# Designing a nanobody against a Melainabacteria ferredoxin

The target, a ferredoxin from *Candidatus* Melainabacteria: MPKILNLKQVWRDCIESCSDCHNVCVETAAYSLQQGGELSDAKHIAILYDCIDICQASINSMSRGSELANKICATCGNICEICANHCDMFDDSKVKDCARVCRECAAQCREMAAVSV

The starting nanobody: QVQLQESGGGLVQAGGSLRLSCAASGTIDDLYIQGWYRQAPGKQREWVAGIFQGGTAVYADFVKGRFTISRDNAKNTVFLQMNSLKPEDTAVYYCNRRERYRYSSDNPWGKGTQVTVSS

The predicted pose of the binder on its target:
Amino acid sequence: MPKILNLKQVWRDCIESCSDCHNVCVETAAYSLQQGGELSDAKHIAILYDCIDICQASINSMSRGSELANKICATCGNICEICANHCDMFDDSKVKDCARVCRECAAQCREMAAVSV
Amino acid sequence: QVQLQESGGGLVQAGGSLRLSCAASGTIDDLYIQGWYRQAPGKQREWVAGIFQGGTAVYADFVKGRFTISRDNAKNTVFLQMNSLKPEDTAVYYCNRRERYRYSSDNPWGKGTQVTVSS
Repeated sequence: MPKILNLKQVWRDCIESCSDCHNVCVETAAYSLQQGGELSDAKHIAILYDCIDICQASINSMSRGSELANKICATCGNICEICANHCDMFDDSKVKDCARVCRECAAQCREMAAVSV
Repeated sequence: QVQLQESGGGLVQAGGSLRLSCAASGTIDDLYIQGWYRQAPGKQREWVAGIFQGGTAVYADFVKGRFTISRDNAKNTVFLQMNSLKPEDTAVYYCNRRERYRYSSDNPWGKGTQVTVSS
């Protein structure tokens, strides 16, 4: 099978993964505050908000076709990975799902940053 | 709708390898991410790996380095190559997917494929 690097598809996947991650992180922050206890820890909530913000910035930049989209996505990849690792520390199924979405987004953002020139 | 069929499970000794297959049919152009999940007896289903339509692979932290997800676009098939298998990898493995522009959680799970790793 030929290996096909589909740059148009990578760009599209990255916008969609950032949108998913943004929405899931918003949902997870609200859920976490509602549950209380360890999930309402300020550091946990702050990391989710940072992920929300960088995902939105990445969406905006990619949607405009910004020359700086690769730099913003590189940062998004790093923050989403931190968020994913932090969420994985909790034994809660909704927070585990958030970790998966953030890890997917981190991988896609890093691929986007690496292939954009 | 996309239909997914798992195969390739079996019995293997610890340290061995298996390759699972997830064949897709139907409206394949709507696929966004395909993923592998597993469920051991008495445990919750857990995500193992995913692959984007564009080819980007992603892994749960616990399996990175031992498993490789890949896609064969001509066969519309996603593979999970599992190496260095351990008894704790024993589970039913499922594939599932997320389609573009769908936020519904009504993607039913298939029967999966059993992986059994003997010590």

The site is helical and largely acidic. One stretch of the target presents Asp13, Glu16, Ser17 and Asp20; another presents Arg100, Arg103, Glu104, Ala107, Gln108 and Glu111. Nanobody numbering is sequential, and substitutions always refer to the binder. All structures and binding outcomes were predicted by evaluating computer-generated interfaces, not measured.

## Trial 1: Tyr32→Arg, Arg98→Tyr, Tyr101→Ala

Tyr32, in CDR1, packed against target Glu16 and Ser17 and hydrogen-bonded to Ser17 and Asp20. In CDR3, Arg98 formed a salt bridge with target Glu104, and Tyr101's backbone bonded to Glu16.

The predicted outcome, against the starting design, was a large loss. Arg32 paired with Glu16, but the binder shifted, and losing its bridges to target Glu104 and Asp13 probably outweighed the gains.

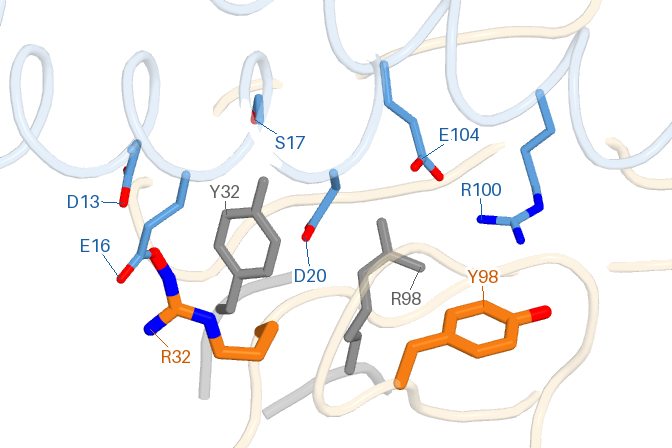
Tyr32→Arg and Arg98→Tyr near target Glu16, Asp20 and Glu104, with old side chains gray, new ones orange and target residues blue. Only one of the repeated predictions is pictured each time, with dashes for its possible hydrogen bonds; a bond that most other predictions lack is treated as absent in the text.

## Trial 2: Tyr32→His, Arg98→His

Histidines replaced the same Ser17 and Glu104 contacts. The pair seemed, in the model, to hurt binding badly, and no reliable pose emerged. Short and mostly neutral, histidine may substitute poorly for arginine opposite a carboxylate.

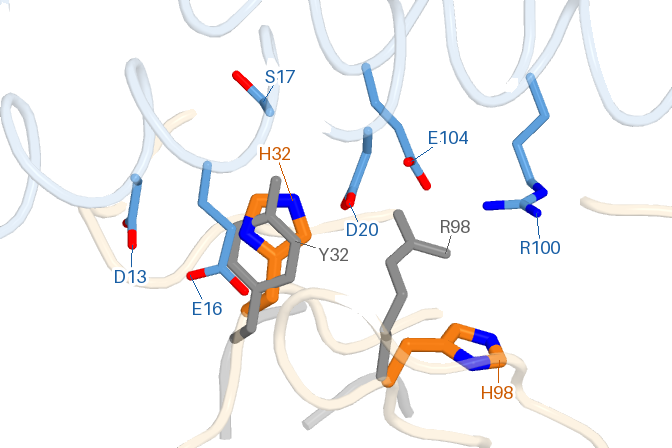
Tyr32→His and Arg98→His overlaid on the earlier pose, near target Ser17 and Glu104.

## Trial 3: Tyr32→Arg, Tyr59→Glu

Tyr32 was replaced alongside CDR2's Tyr59, which only grazed target Arg103. The substitutions made predicted binding much weaker. The binder moved, Arg32 found no steady partner, and binder Arg100 lost its bridge to Asp13. The contacts do not reveal what drove the move.

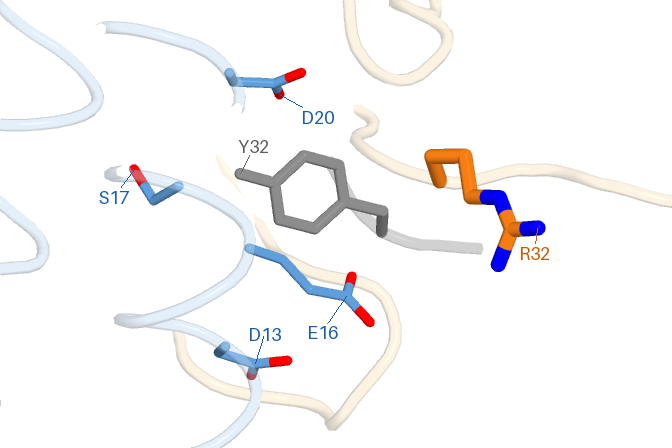
Tyr32→Arg near target Asp13, Glu16, Ser17 and Asp20.

## Trial 4: Phe52→Leu, Thr56→Ser, Ser104→Glu

In CDR2, Phe52 lay against target Asp13, Ser17, Glu104 and Gln108, while Thr56 touched Ala107 and Glu111 and hydrogen-bonded to Gln108. CDR3's Ser104 had no steady contact.

With these substitutions, the target was predicted to find the binder a tighter partner, and all were carried forward. Leu52 settled against Ala107, Gln108 and Glu111, Ser56 bonded to Glu111 through backbone and side chain, and binder Glu104 bridged to target Arg100. Smaller CDR2 residues and the new charge pair may both have helped, though Tyr32 lost its bond to Asp20.

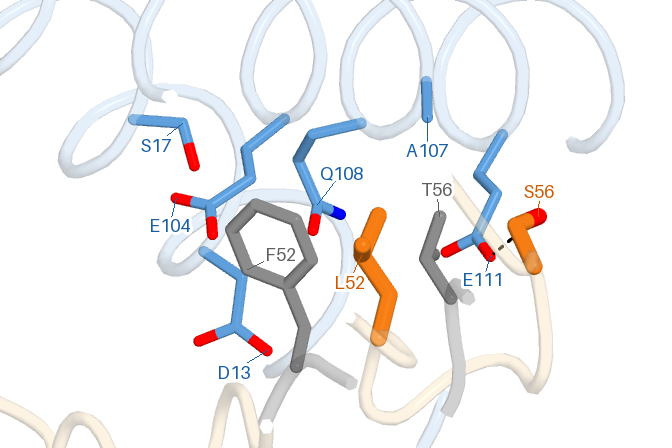
Phe52→Leu and Thr56→Ser near target Ala107, Gln108 and Glu111.

## Trial 5: Gln53→Tyr, Gly54→Phe

In the running best, CDR2's Gln53 had no steady partner and Gly54 brushed target Glu111. With both made aromatic, the complex was expected to be far less stable. It could not be placed confidently; perhaps the turn needs glycine's flexibility or lacks room for rings.

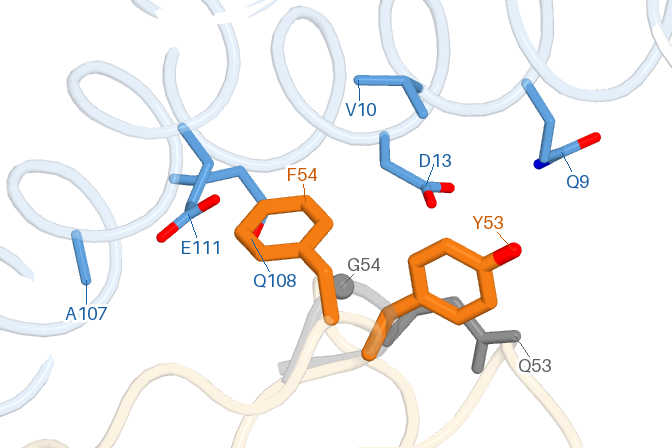
Gln53→Tyr and Gly54→Phe near target Gln9, Asp13 and Glu111.

## Trial 6: Tyr32→Arg, Ile33→Glu

Tyr32 now touched target Asp13 and bonded to Ser17, while neighbouring Ile33 packed against target Glu104. The computed outcome, relative to the running best, was a heavy loss. The pose shifted, leaving Arg32 skimming Gln9 and Glu33 unpartnered. Repulsion between Glu33 and target Glu104 is a plausible cause.

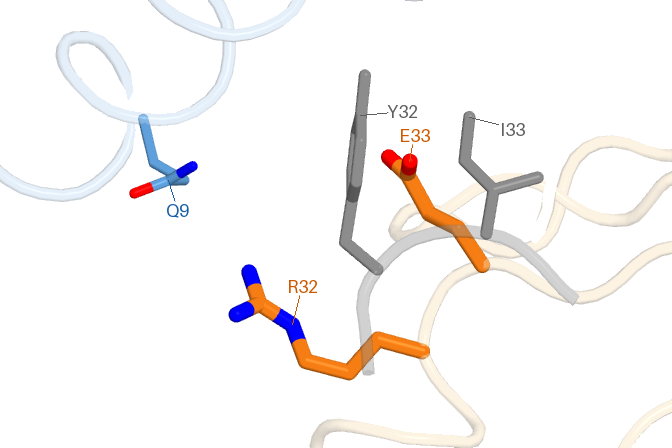
Tyr32→Arg and Ile33→Glu near target Gln9, with the old binder overlaid on the new pose.

## Trial 7: Ile33→Val, Tyr101→Gly, Arg102→Ile

Ile33 rested on target Glu104, Tyr101's backbone bonded to Glu16, and CDR3's Arg102 had no consistent contact. The combination appeared to hurt predicted binding severely, leaving the pose uncertain. Valine may have reduced packing while glycine loosened CDR3.

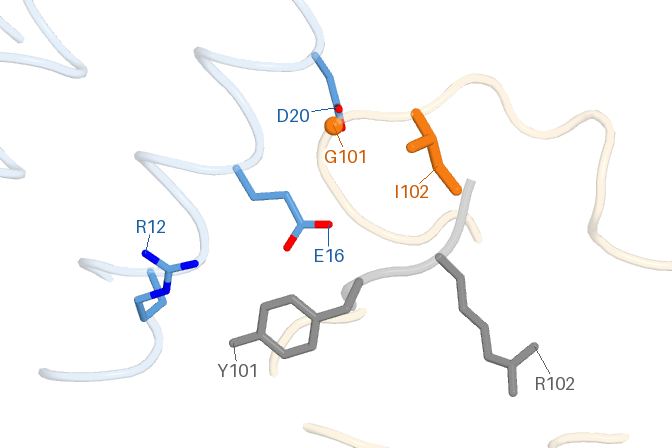
Tyr101→Gly and Arg102→Ile overlaid on the earlier pose, near target Arg12, Glu16 and Asp20.

## Trial 8: Arg98→Leu, Glu99→His, Arg100→Tyr

In CDR3, Arg98 bridged to target Asp20 and Glu104, Glu99 grazed Glu16, and Arg100 bridged to Asp13. Replacing them made modelled binding far weaker, with no dependable pose. Removing both arginines probably cost the loop its charge match to the acidic surface.

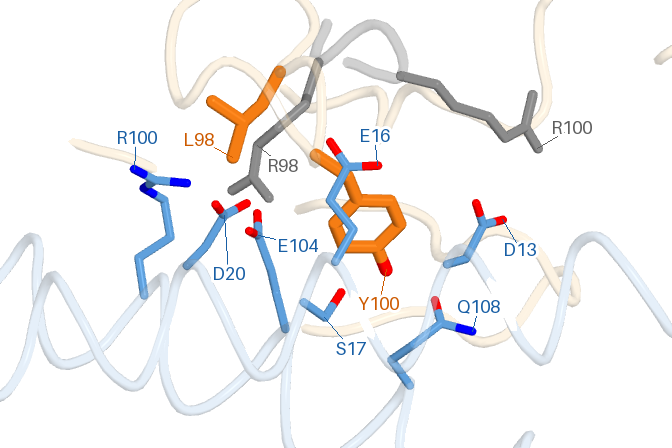
Arg98→Leu and Arg100→Tyr overlaid on the earlier pose, near target Asp13, Asp20 and Glu104.

## Trial 9: Leu52→Phe, Val58→Trp

Leu52 lay against target Ala107, Gln108 and Glu111, and CDR2's Val58 against Arg103. The target was predicted to find this variant a much looser partner, and its placement was unresolved. Phe52 had been accommodated in the starting design, so tryptophan's bulk or the altered surroundings may have been responsible.

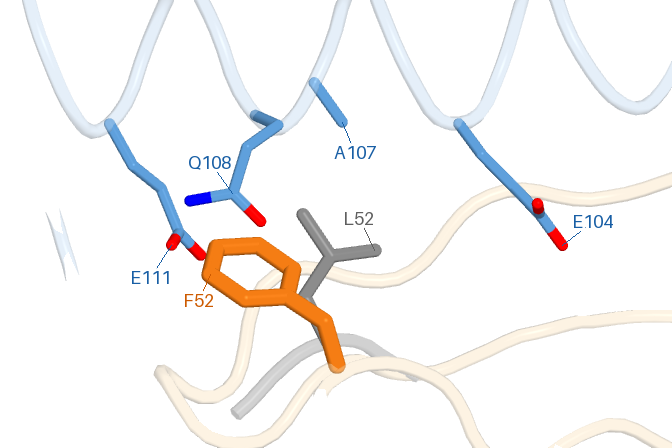
Leu52→Phe overlaid on the earlier pose, near target Ala107, Gln108 and Glu111.

## Trial 10: Leu52→Tyr, Arg100→His, Tyr101→Asp

These substitutions involved Leu52's patch around target Ala107, binder Arg100's bridge to Asp13, and Tyr101's bond to Glu16. The complex was expected to be much less stable, and no convincing pose appeared. Removing a positive charge and adding a negative one likely suited the acidic helix poorly.

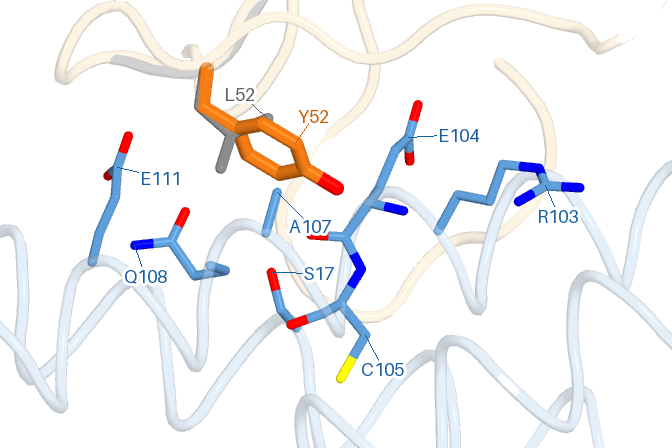
Leu52→Tyr overlaid on the earlier pose, near target Glu104, Ala107 and Gln108.

## Trial 11: Tyr32→Asp, Arg98→Gln

Tyr32 contacted target Asp13 and Ser17, and Arg98 paired with Asp20 and Glu104. The predicted result against the running best was a large loss, without a trustworthy pose. Aspartate would face other carboxylates, and neutral glutamine cannot form salt bridges.

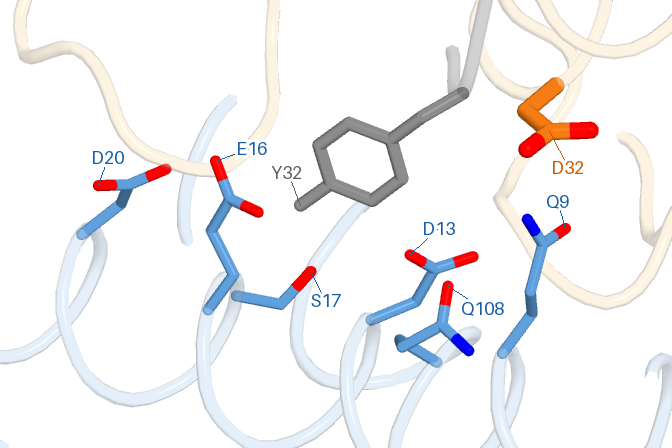
Tyr32→Asp overlaid on the earlier pose, near target Asp13, Glu16 and Asp20.

## Trial 12: Tyr32→His, Ile33→Asp

These CDR1 residues touched target Asp13 and Ser17, and Glu104, respectively. Their replacement seemed to damage computed binding greatly, and the pose was undetermined. As in trial 6, an acid at position 33 may have repelled target Glu104.

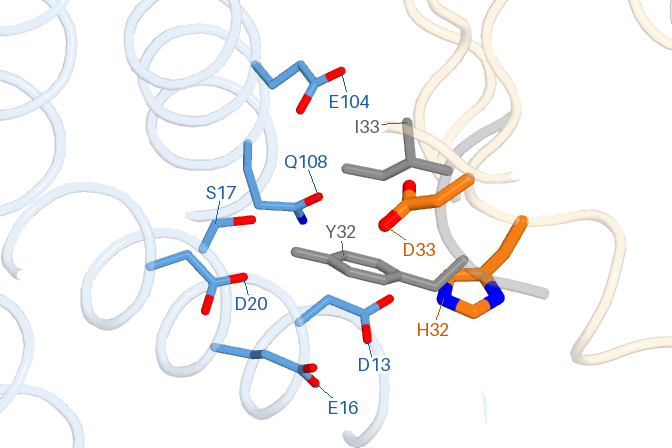
Tyr32→His and Ile33→Asp overlaid on the earlier pose, near target Ser17 and Glu104.

## Trial 13: Tyr32→Phe, Ser56→Asp, Tyr59→Ser

Tyr32 bonded to target Ser17, Ser56 bonded to Glu111, and Tyr59 brushed Arg103. The substitutions made predicted binding much weaker, with no reliable placement. Phenylalanine lacks tyrosine's hydroxyl and Asp56 would confront Glu111; either could have contributed.

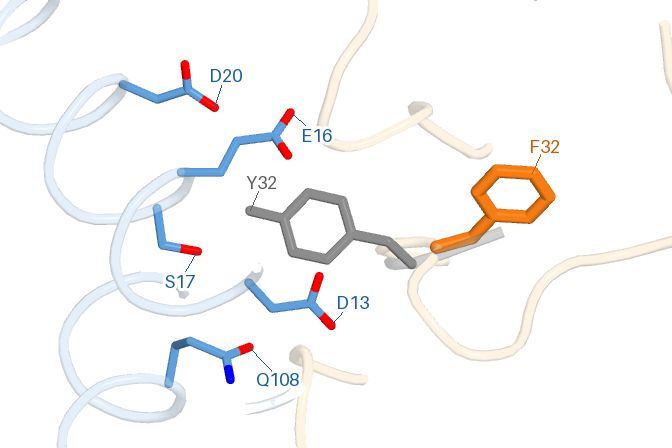
Tyr32→Phe overlaid on the earlier pose, near target Asp13 and Ser17.

## Trial 14: Gly54→Ser, Ser56→Lys, Tyr101→Ile

Gly54 grazed target Glu111, Ser56 hydrogen-bonded to it, and Tyr101's backbone bonded to Glu16. The target was expected to find this binder a far looser partner.

Ser54 gained a bond to Glu111, but Lys56 merely packed against Ala107 and Glu111, forming no salt bridge. Ile101 lost Glu16, and binder Glu104 lost target Arg100. Opposite charge evidently did not guarantee a productive pairing.

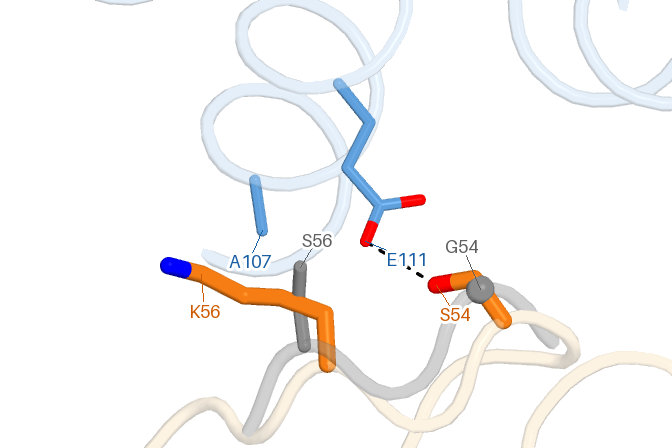
Gly54→Ser and Ser56→Lys near target Ala107 and Glu111.

## Trial 15: Tyr32→Arg, Arg102→Lys

Tyr32 touched target Asp13 and bonded to Ser17, while Arg102 had no steady partner. With these substitutions the complex was predicted to be more stable, and the variant became the running best.

Arg32 kept both contacts and bridged to Glu16 and Asp20, while Arg98 gave up Asp20. Lys102 only brushed Glu16, suggesting that Arg32 mattered more, though neither was tested alone. Arg32 had also appeared in trials 1, 3 and 6, where the pose shifted, so its value probably depends on the accompanying residues.

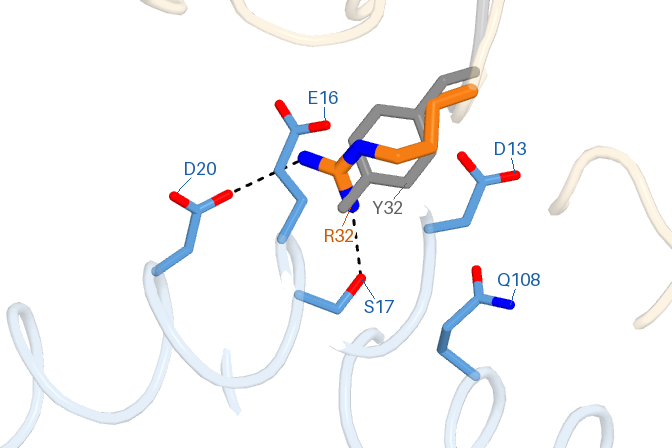
Tyr32→Arg near target Asp13, Glu16, Ser17 and Asp20.

## Trial 16: Arg32→Lys, Gly55→Glu, Arg100→Glu

Arg32 bridged to target Glu16 and Asp20, CDR2's Gly55 bonded to Glu111 through its backbone, and binder Arg100 paired with Asp13. Compared with the running best, the modelled outcome was a steep loss, with no credible pose. Both new glutamates would face target acids, so lysine's own effect remained unclear.

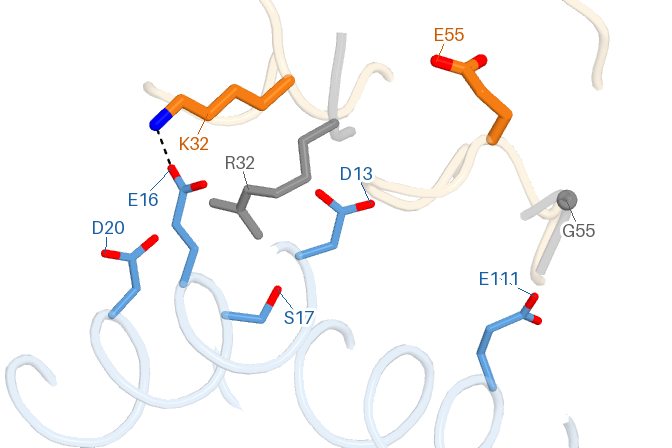
Arg32→Lys and Gly55→Glu near target Glu16, Asp20 and Glu111.

## The best design and what the target wants

The best design came from trial 15 and carried Tyr32→Arg, Phe52→Leu, Thr56→Ser, Arg102→Lys and Ser104→Glu. It had a confidently modelled interface and was predicted to bind far better than the start.

Its sequence: QVQLQESGGGLVQAGGSLRLSCAASGTIDDLRIQGWYRQAPGKQREWVAGILQGGSAVYADFVKGRFTISRDNAKNTVFLQMNSLKPEDTAVYYCNRRERYKYESDNPWGKGTQVTVSS

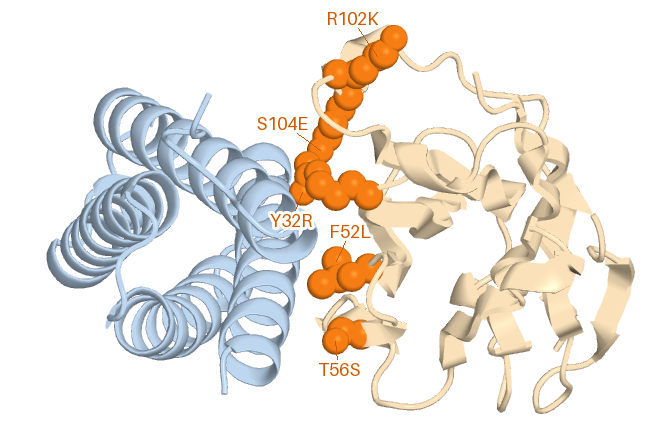
The final complex, with the target pale blue, the binder pale orange and side chains differing from the start as orange spheres.

The predictions favor matching charges locally: binder arginines at 32, 98 and 100, facing target Glu16 and Asp20, Glu104, and Asp13 respectively, and a glutamate at binder position 104 facing target Arg100. They favor aliphatic packing from Ile33 against target Glu104 and Leu52 near Ala107, with framework Tyr37 and Trp47 against target Arg100. Small Gly55 and Ser56 supply hydrogen bonds to Glu111, and Tyr101's backbone supplies one to Glu16.

They disfavor acids at binder positions 32, 33, 55, 56, 100 and 101, added aromatic bulk in CDR2, and loss of Arg98 or Arg100. Because every trial combined substitutions, these preferences remain inferences about individual positions.